Q: What is the target, and where is the site?

A: It is an avian butyrophilin subfamily 1 member A1-like protein, possibly a single domain. The site combines aromatic side chains with charged and polar neighbors, spread over strands and loops.

Q: The target sequence is: MRKCSEEHRKDDGNWANITLDPATAHPRLVLSADRRSVRWEYGTGDAAAGSPCVLGSEAFTSGRHYWDVDVAQGQYCAVGVSRESPPYGSAGTGAFHPAEGIWAVQQWGFQNRALTRPPTALALPRVPRRIRVRLDCDWGEVAFRDADSGAPIFAFPPAAALAGQRLRPWFWLELGALALVR

The starting binder, a nanobody, is: QVQLVESVGGLVQPGDSLRLSCAASGPNFDDYAMAWFRQVPGKEREFVSHILNERFIDYADSVEGRFTISRDSAKRTVYLQMNTLAPEDTAAYYCAAQRVPRGGELPYGLKVSWGQGTLVTVSS

Computed backbone of the complex, before any changes:
Amino acid sequence: MRKCSEEHRKDDGNWANITLDPATAHPRLVLSADRRSVRWEYGTGDAAAGSPCVLGSEAFTSGRHYWDVDVAQGQYCAVGVSRESPPYGSAGTGAFHPAEGIWAVQQWGFQNRALTRPPTALALPRVPRRIRVRLDCDWGEVAFRDADSGAPIFAFPPAAALAGQRLRPWFWLELGALALVR
Amino acid sequence: QVQLVESVGGLVQPGDSLRLSCAASGPNFDDYAMAWFRQVPGKEREFVSHILNERFIDYADSVEGRFTISRDSAKRTVYLQMNTLAPEDTAAYYCAAQRVPRGGELPYGLKVSWGQGTLVTVSS
């Protein structure tokens, strides 16, 4: 009976086959041909205004969904969900929190943080290699787990304002790479 | 492979300042995120501060406002200026380095390199 209860506890909803939307990608972010990974490129050219973000192509308004992100190469990255409508945009810099329509966790050098205002340092038992993002549109919950160990990372408090919104996977990356698992 | 050597620490009084340095040997110093950690015997190593560049600097809440991290690319050295020291700052301080992947480069097995540590004692 080793893993039976864990399979039943995986009531994270449906696995979402996320791809990255090149139309939303900051110029410093280079997407793979299959749109399942992104890397930062150093450049001498003009940096576009705004933060190096990219959205997933899929938008969600109801139900429960999850996806896994390989963050092993992302020492300066964040993963989560974003409101589809403003205030998301290339003009925003460094202001990632729920009041701006972003619910995410971040790897910031040697620290893991939840992007609350101010950011909340997370005491994780180990640095996660893969982060599971769980979105429950109906209850307004966004939660994060280590996809390998199953250990909780962070959960935002349920918010009625999340319900009824169009929500898209959201990624920030400044240095390194991220990949969607699968 | 980067090797890290911390400066000699010291015994100081409460309220004193002390500056630690950590020399990194090996190429590509600017590709490394540099950090300071500290450890009290019997406890887990705790984060103190990190720096990649002027845009990516961070401090533990317990030291913010008192400690300042900086780096000098020409000397391949990272510094920790510790002001307003208190007995709770007594610990072995460790320099750490981790290579940050560059665009178009996805090296696997990136590991944290650690110095041997240096003792800072703040007497009561």

How do they meet?

A: Every structure and outcome here is a computed prediction, untested by experiment. With each chain numbered sequentially, the binder surrounds target Phe110, while its CDR2 covers target Tyr76 and Trp108.

Q: The first step mutates the binder's CDR3. Does Ala97→Leu/Leu110→Ile enhance affinity?

A: No, predicted affinity is diminished. Binder Ala97 only grazes target Phe110, and binder Leu110 target Gln73. The variant cannot be placed reliably, and those faint contacts do not explain why.

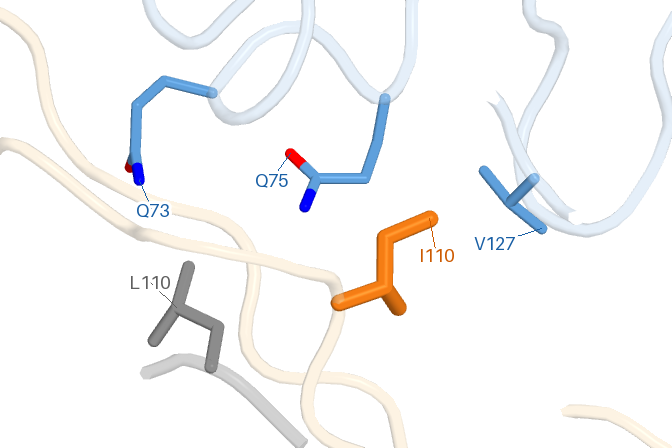
Leu110→Ile overlaid on the earlier pose near target Gln73, Gln75 and Val127, with the old side chain gray, the new orange and target residues blue. Dashes in these pictures mark polar contacts in a single prediction; the text follows the consensus of the predictions, so the two can differ.

Q: How does Met34→Leu/Gly103→Ala rate for affinity?

A: Negative, most likely, with no dependable pose predicted. CDR1's Met34 hardly reaches target Phe110, while CDR3's Gly103 forms a backbone hydrogen bond with target Trp40. Alanine may restrict the backbone shape needed there, though either mutation could be responsible.

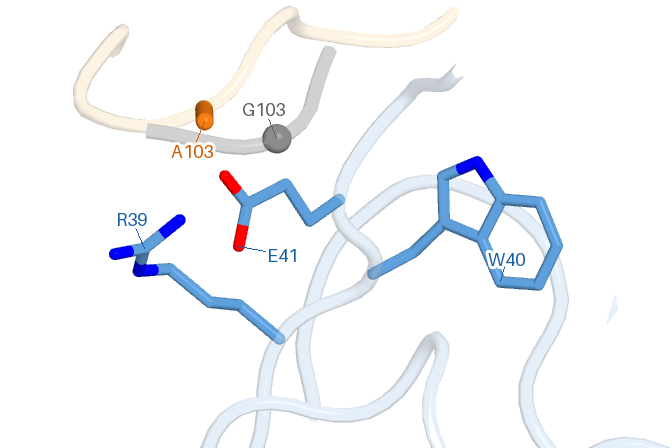
Gly103→Ala beside target Arg39, Trp40 and Glu41.

Q: Does Phe56→Leu/Leu106→Gly make it bind better?

A: No, it is predicted to bind worse, with an uncertain placement. CDR2's Phe56 lies against target Tyr76, Trp108 and Glu174, and leucine lacks its broad aromatic face. CDR3's Leu106 merely brushes target Gln73, but glycine could loosen that loop.

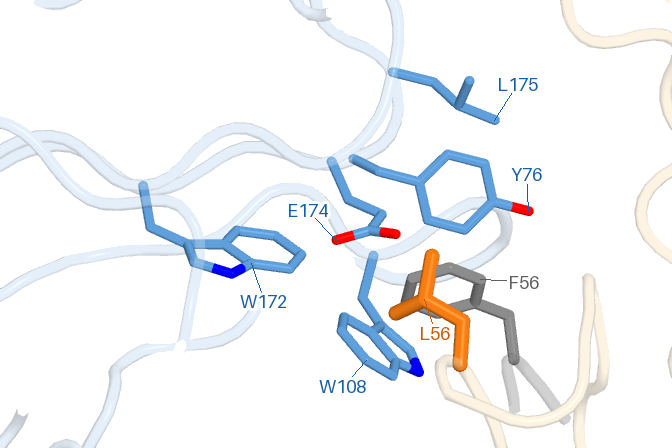
Phe56→Leu among target Tyr76, Trp108 and Glu174.

Q: Is affinity enhanced by Leu52→Gly/Arg55→Ile, both in CDR2?

A: No, modelled affinity falls. Leu52 rests on target Tyr76 and Leu175, and Arg55 forms a salt bridge with target Glu174. Removing both the hydrophobic cover and the charge plausibly explains why no clear pose emerges.

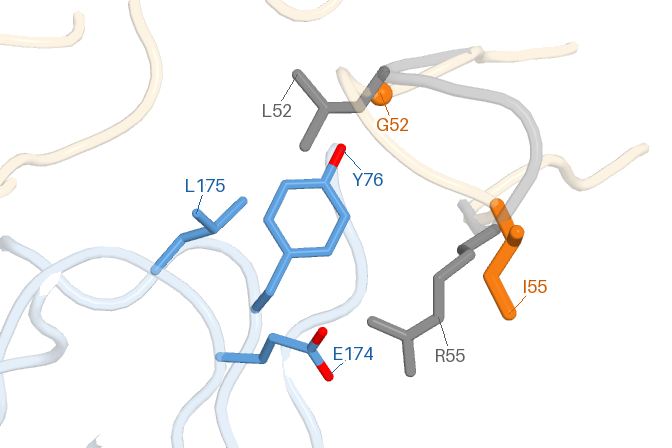
Leu52→Gly/Arg55→Ile overlaid on the earlier pose near target Tyr76, Glu174 and Leu175.

Q: Is Ala33→Ile positive, negative or null?

A: Negative, the prediction suggests. This CDR1 alanine touches target Phe110, and the isoleucine variant has no trustworthy pose. The branched side chain may be hard to accommodate with the surrounding loops as they stand.

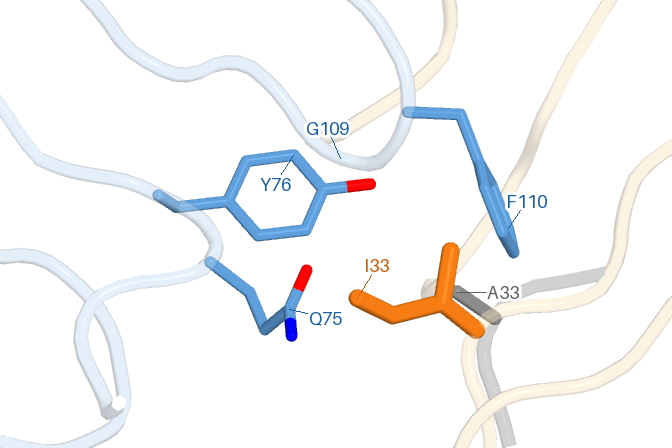
Ala33→Ile near target Gln75, Tyr76 and Phe110.

Q: Does His50→Arg/Tyr108→Ile improve binding?

A: No, computed binding weakens and the pose is unresolved. CDR2's His50 hydrogen-bonds to target Tyr76 and nestles against target Trp108, Gly109 and Phe110, where a long, charged arginine may fit poorly. CDR3's Tyr108, which just skims target Gln73, could also contribute.

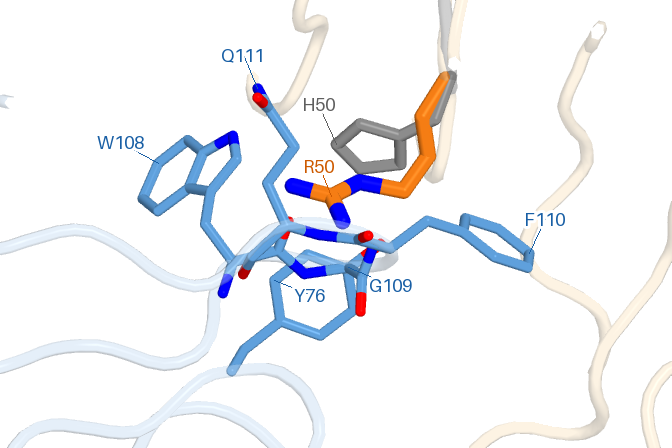
His50→Arg overlaid on the earlier pose among target Tyr76, Trp108 and Phe110.

Q: Does Asp58→Glu give higher affinity than the working design?

A: No, lower in the prediction. CDR2's Asp58 sits against target Trp108, hydrogen-bonds to target Gln111 and forms a salt bridge with target Arg113. Glutamate keeps the charge yet yields no convincing pose, suggesting that its extra length is the problem.

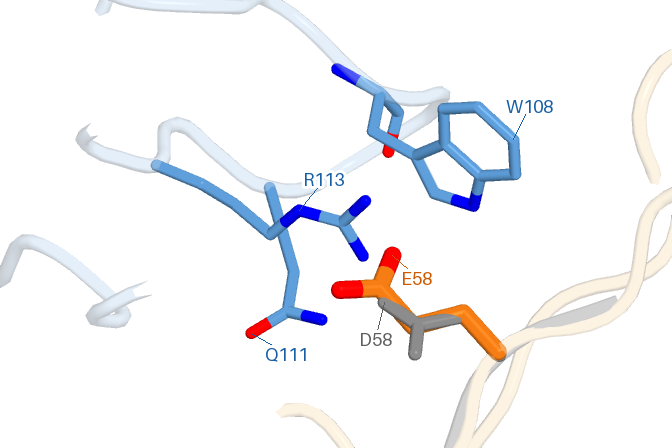
Asp58→Glu overlaid on the earlier pose near target Trp108, Gln111 and Arg113.

Q: How would you rate Ala35→Val/Asp58→Gln?

A: Most likely negative, with the modelled placement again in doubt. Valine enlarges a CDR1 residue already touching target Phe110. Glutamine lengthens binder position 58 and removes the charge that pairs with target Arg113. Either could disturb the fit.

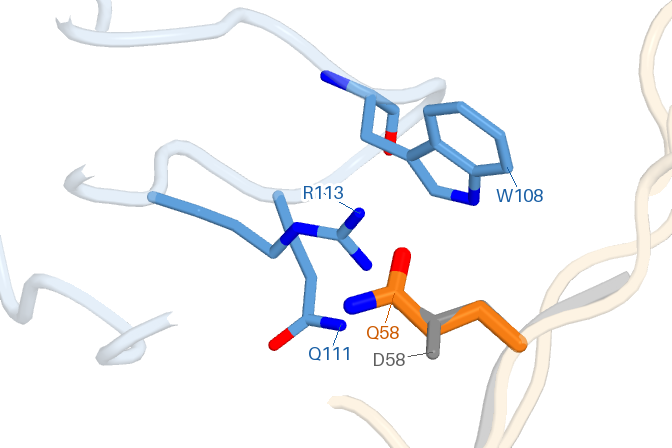
Asp58→Gln overlaid on the earlier pose beside target Trp108, Gln111 and Arg113.

Q: Does binding go up with Asp58→Tyr/Gly104→Tyr?

A: No, it is expected to drop. One large ring replaces the aspartate beside target Trp108, and another a CDR3 glycine at the fringe of target Arg39 and Trp40. Crowding is plausible, but there is no reliable pose to show it.

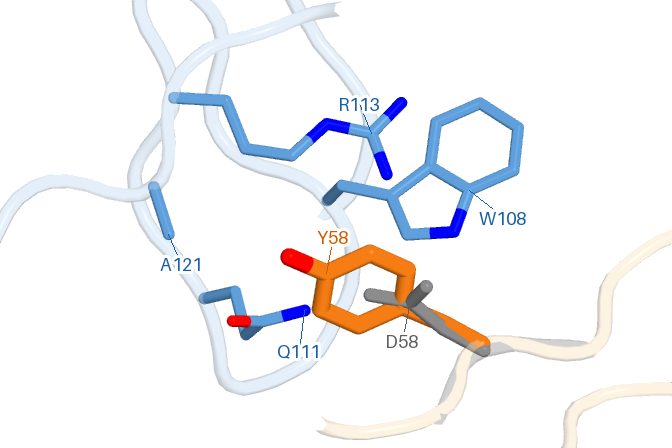
Asp58→Tyr overlaid on the earlier pose near target Trp108, Gln111 and Arg113.

Q: Does Asp58→Gln/Tyr108→Leu strengthen affinity?

A: No, predicted affinity declines and no pose stands out. Binder Tyr108 has little contact to lose, whereas glutamine again forfeits the salt bridge to target Arg113. Its recurrence makes glutamine a suspect without isolating it.

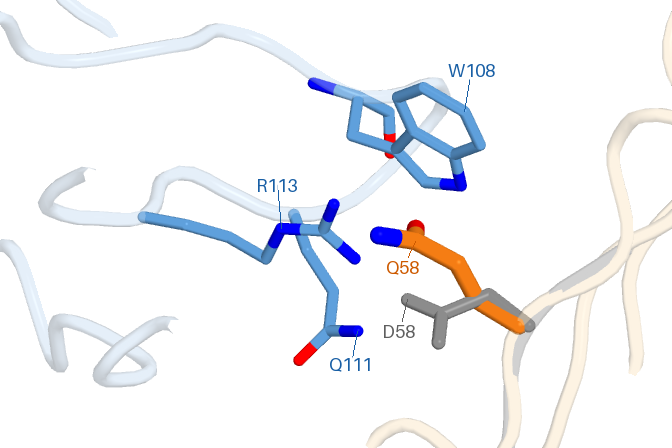
Asp58→Gln overlaid on the earlier pose, facing target Trp108, Gln111 and Arg113.

Q: What is the rating for Tyr108→Asp?

A: Positive, by the prediction, so this becomes the working design. The tyrosine's faint touch on target Gln73 gives way to an aspartate with no persistent target contact. Contacts do not explain the gain; a small, charged residue may simply suit this part of CDR3.

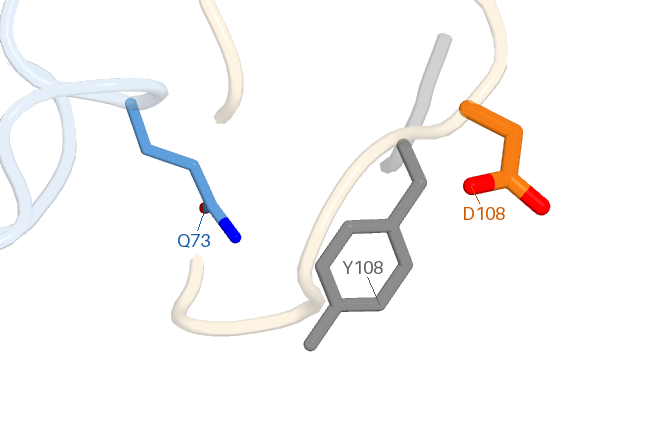
Tyr108→Asp near target Gln73.

Q: Does Phe56→Trp/Asp58→Met make it bind better?

A: No, it is predicted to bind far worse and cannot be positioned with confidence. Binder Phe56 fits against target Tyr76, Trp108, Glu174 and Leu175, while binder Asp58 retains its polar contacts. Enlarging both may overfill the space around target Trp108, and methionine cannot form the salt bridge.

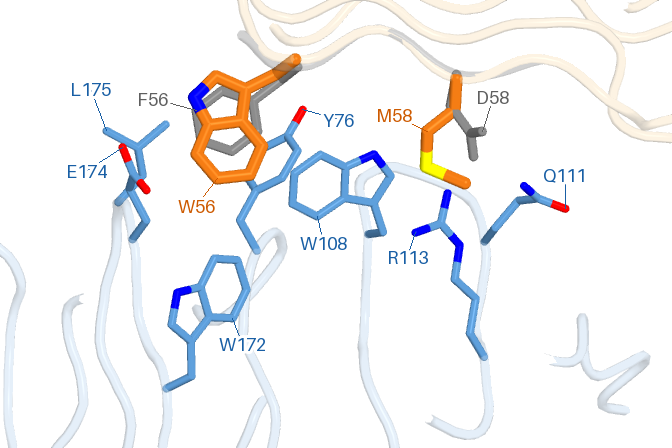
Phe56→Trp/Asp58→Met overlaid on the earlier pose around target Tyr76, Trp108, Arg113 and Glu174.

Q: Does Ala33→Ile/Gly109→Arg enhance affinity?

A: Yes, predicted affinity is enhanced, and both mutations carry forward. Binder Ile33 keeps the alanine's contact with target Phe110 and adds target Gln75 and Tyr76. CDR3's Gly109 has no lasting contact, but arginine brings reach and hydrogen-bond donors. It bonds to target Gln107 and Asn112 and the backbone of target Gly109 and Gln111, while its own backbone pairs with target Ala72.

Elsewhere, binder Arg99 and Pro107 engage target Gln75, and binder Asp58 loses its hydrogen bond to target Gln111. Since Ala33→Ile alone scores worse in the starting design, its effect may depend on Arg109, Asp108 or both.

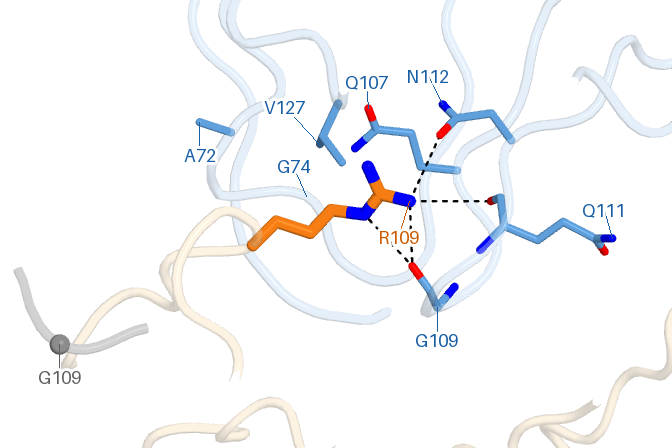
Gly109→Arg, with the old binder overlaid on the new pose, near target Ala72, Gln107, Gln111 and Asn112.

Q: Is Val112→Ile positive, negative or null?

A: Negative, most likely, in the model. Both side chains at this CDR3 position touch target Phe110, and binder Arg109 even gains packing against target Ala72. The contacts leave the decline unexplained, though space around that ring may be tight.

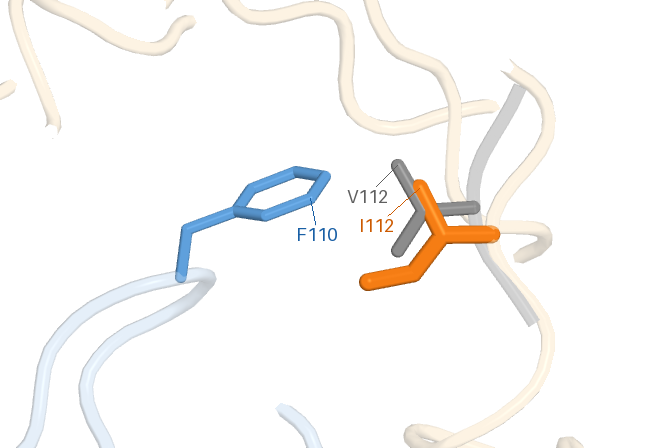
Val112→Ile against target Phe110.

Q: Does Asp58→Gly/Leu110→Phe improve binding?

A: Yes, predicted binding goes up, and both join the working design. Binder Leu110 by now lies on target Val127 and Arg129; the broader phenylalanine keeps those and reaches target Ala72. Glycine gives up the salt bridge to target Arg113 and scarcely meets target Trp108, but neighboring binder Tyr59 gains a backbone hydrogen bond to target Gln111. Binder Arg109 trades its bonds to the backbone of target Gly109 and Gln111 for packing on target Ala72 and Gln73.

Neither mutation is isolated. Still, every larger replacement for Asp58 appears in a poorer variant, so room may matter more there than charge.

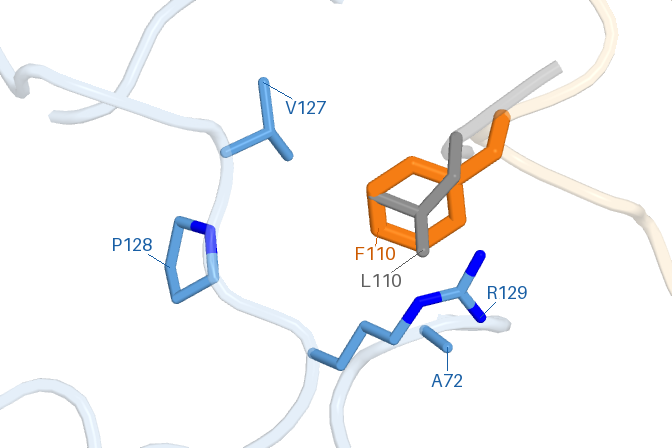
Leu110→Phe near target Ala72, Val127 and Arg129.

Q: Does Arg99→Asn/Val100→Leu, in CDR3, raise affinity?

A: No, computed affinity is diminished. Asn99 preserves the backbone hydrogen bond to target Gln75, and Leu100 still meets target Leu175, which binder Phe56 now touches too. However, binder Gln98 loses contact with target Phe110, and binder Pro107 with target Gln73 and Gly176, suggesting an unfavorable loop shift.

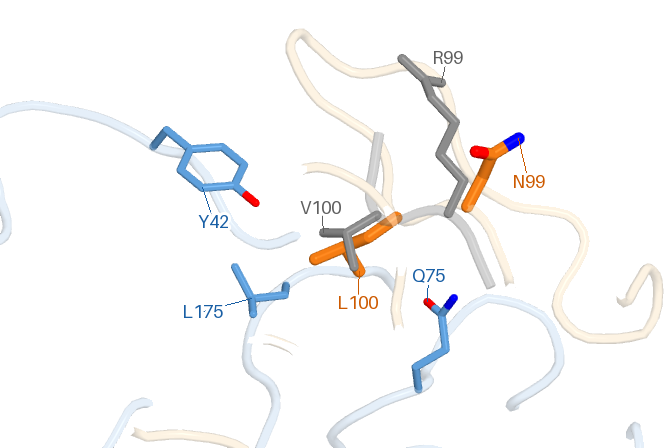
Arg99→Asn/Val100→Leu near target Tyr42, Gln75 and Leu175.

Q: Which design comes out best overall?

A: The one carrying Ala33→Ile/Asp58→Gly/Tyr108→Asp/Gly109→Arg/Leu110→Phe. It is predicted to bind far better than the start, with moderate confidence in the interface.

Its sequence is: QVQLVESVGGLVQPGDSLRLSCAASGPNFDDYIMAWFRQVPGKEREFVSHILNERFIGYADSVEGRFTISRDSAKRTVYLQMNTLAPEDTAAYYCAAQRVPRGGELPDRFKVSWGQGTLVTVSS

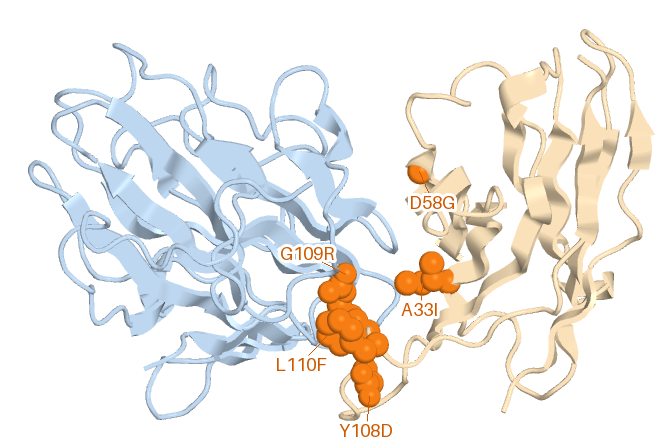
The whole final complex, with the target pale blue, the binder pale orange and side chains that differ from the start as orange spheres.

Q: What does this target want from a binder?

A: The predictions favor a close, mostly hydrophobic enclosure for target Phe110, built from binder Ile33, Ala35, Phe37, Phe47 and Val112. In CDR2, they favor histidine at 50 to hydrogen-bond with target Tyr76, leucine at 52 and phenylalanine at 56 for the aromatic patch, and a positive charge at 55 for target Glu174.

In CDR3, the favored combination is aspartate at 108, a long hydrogen-bond donor at 109 reaching target Gln107 and the backbone around target Ala72 and Gly74, and an aromatic ring at 110 over target Val127 and Arg129. Much of this evidence comes from paired mutations, so individual preferences remain tentative.

The predictions argue against anything larger than aspartate at binder position 58, against stripping CDR2's contacts, and against adding bulk around target Phe110, except for Ile33 alongside the altered CDR3.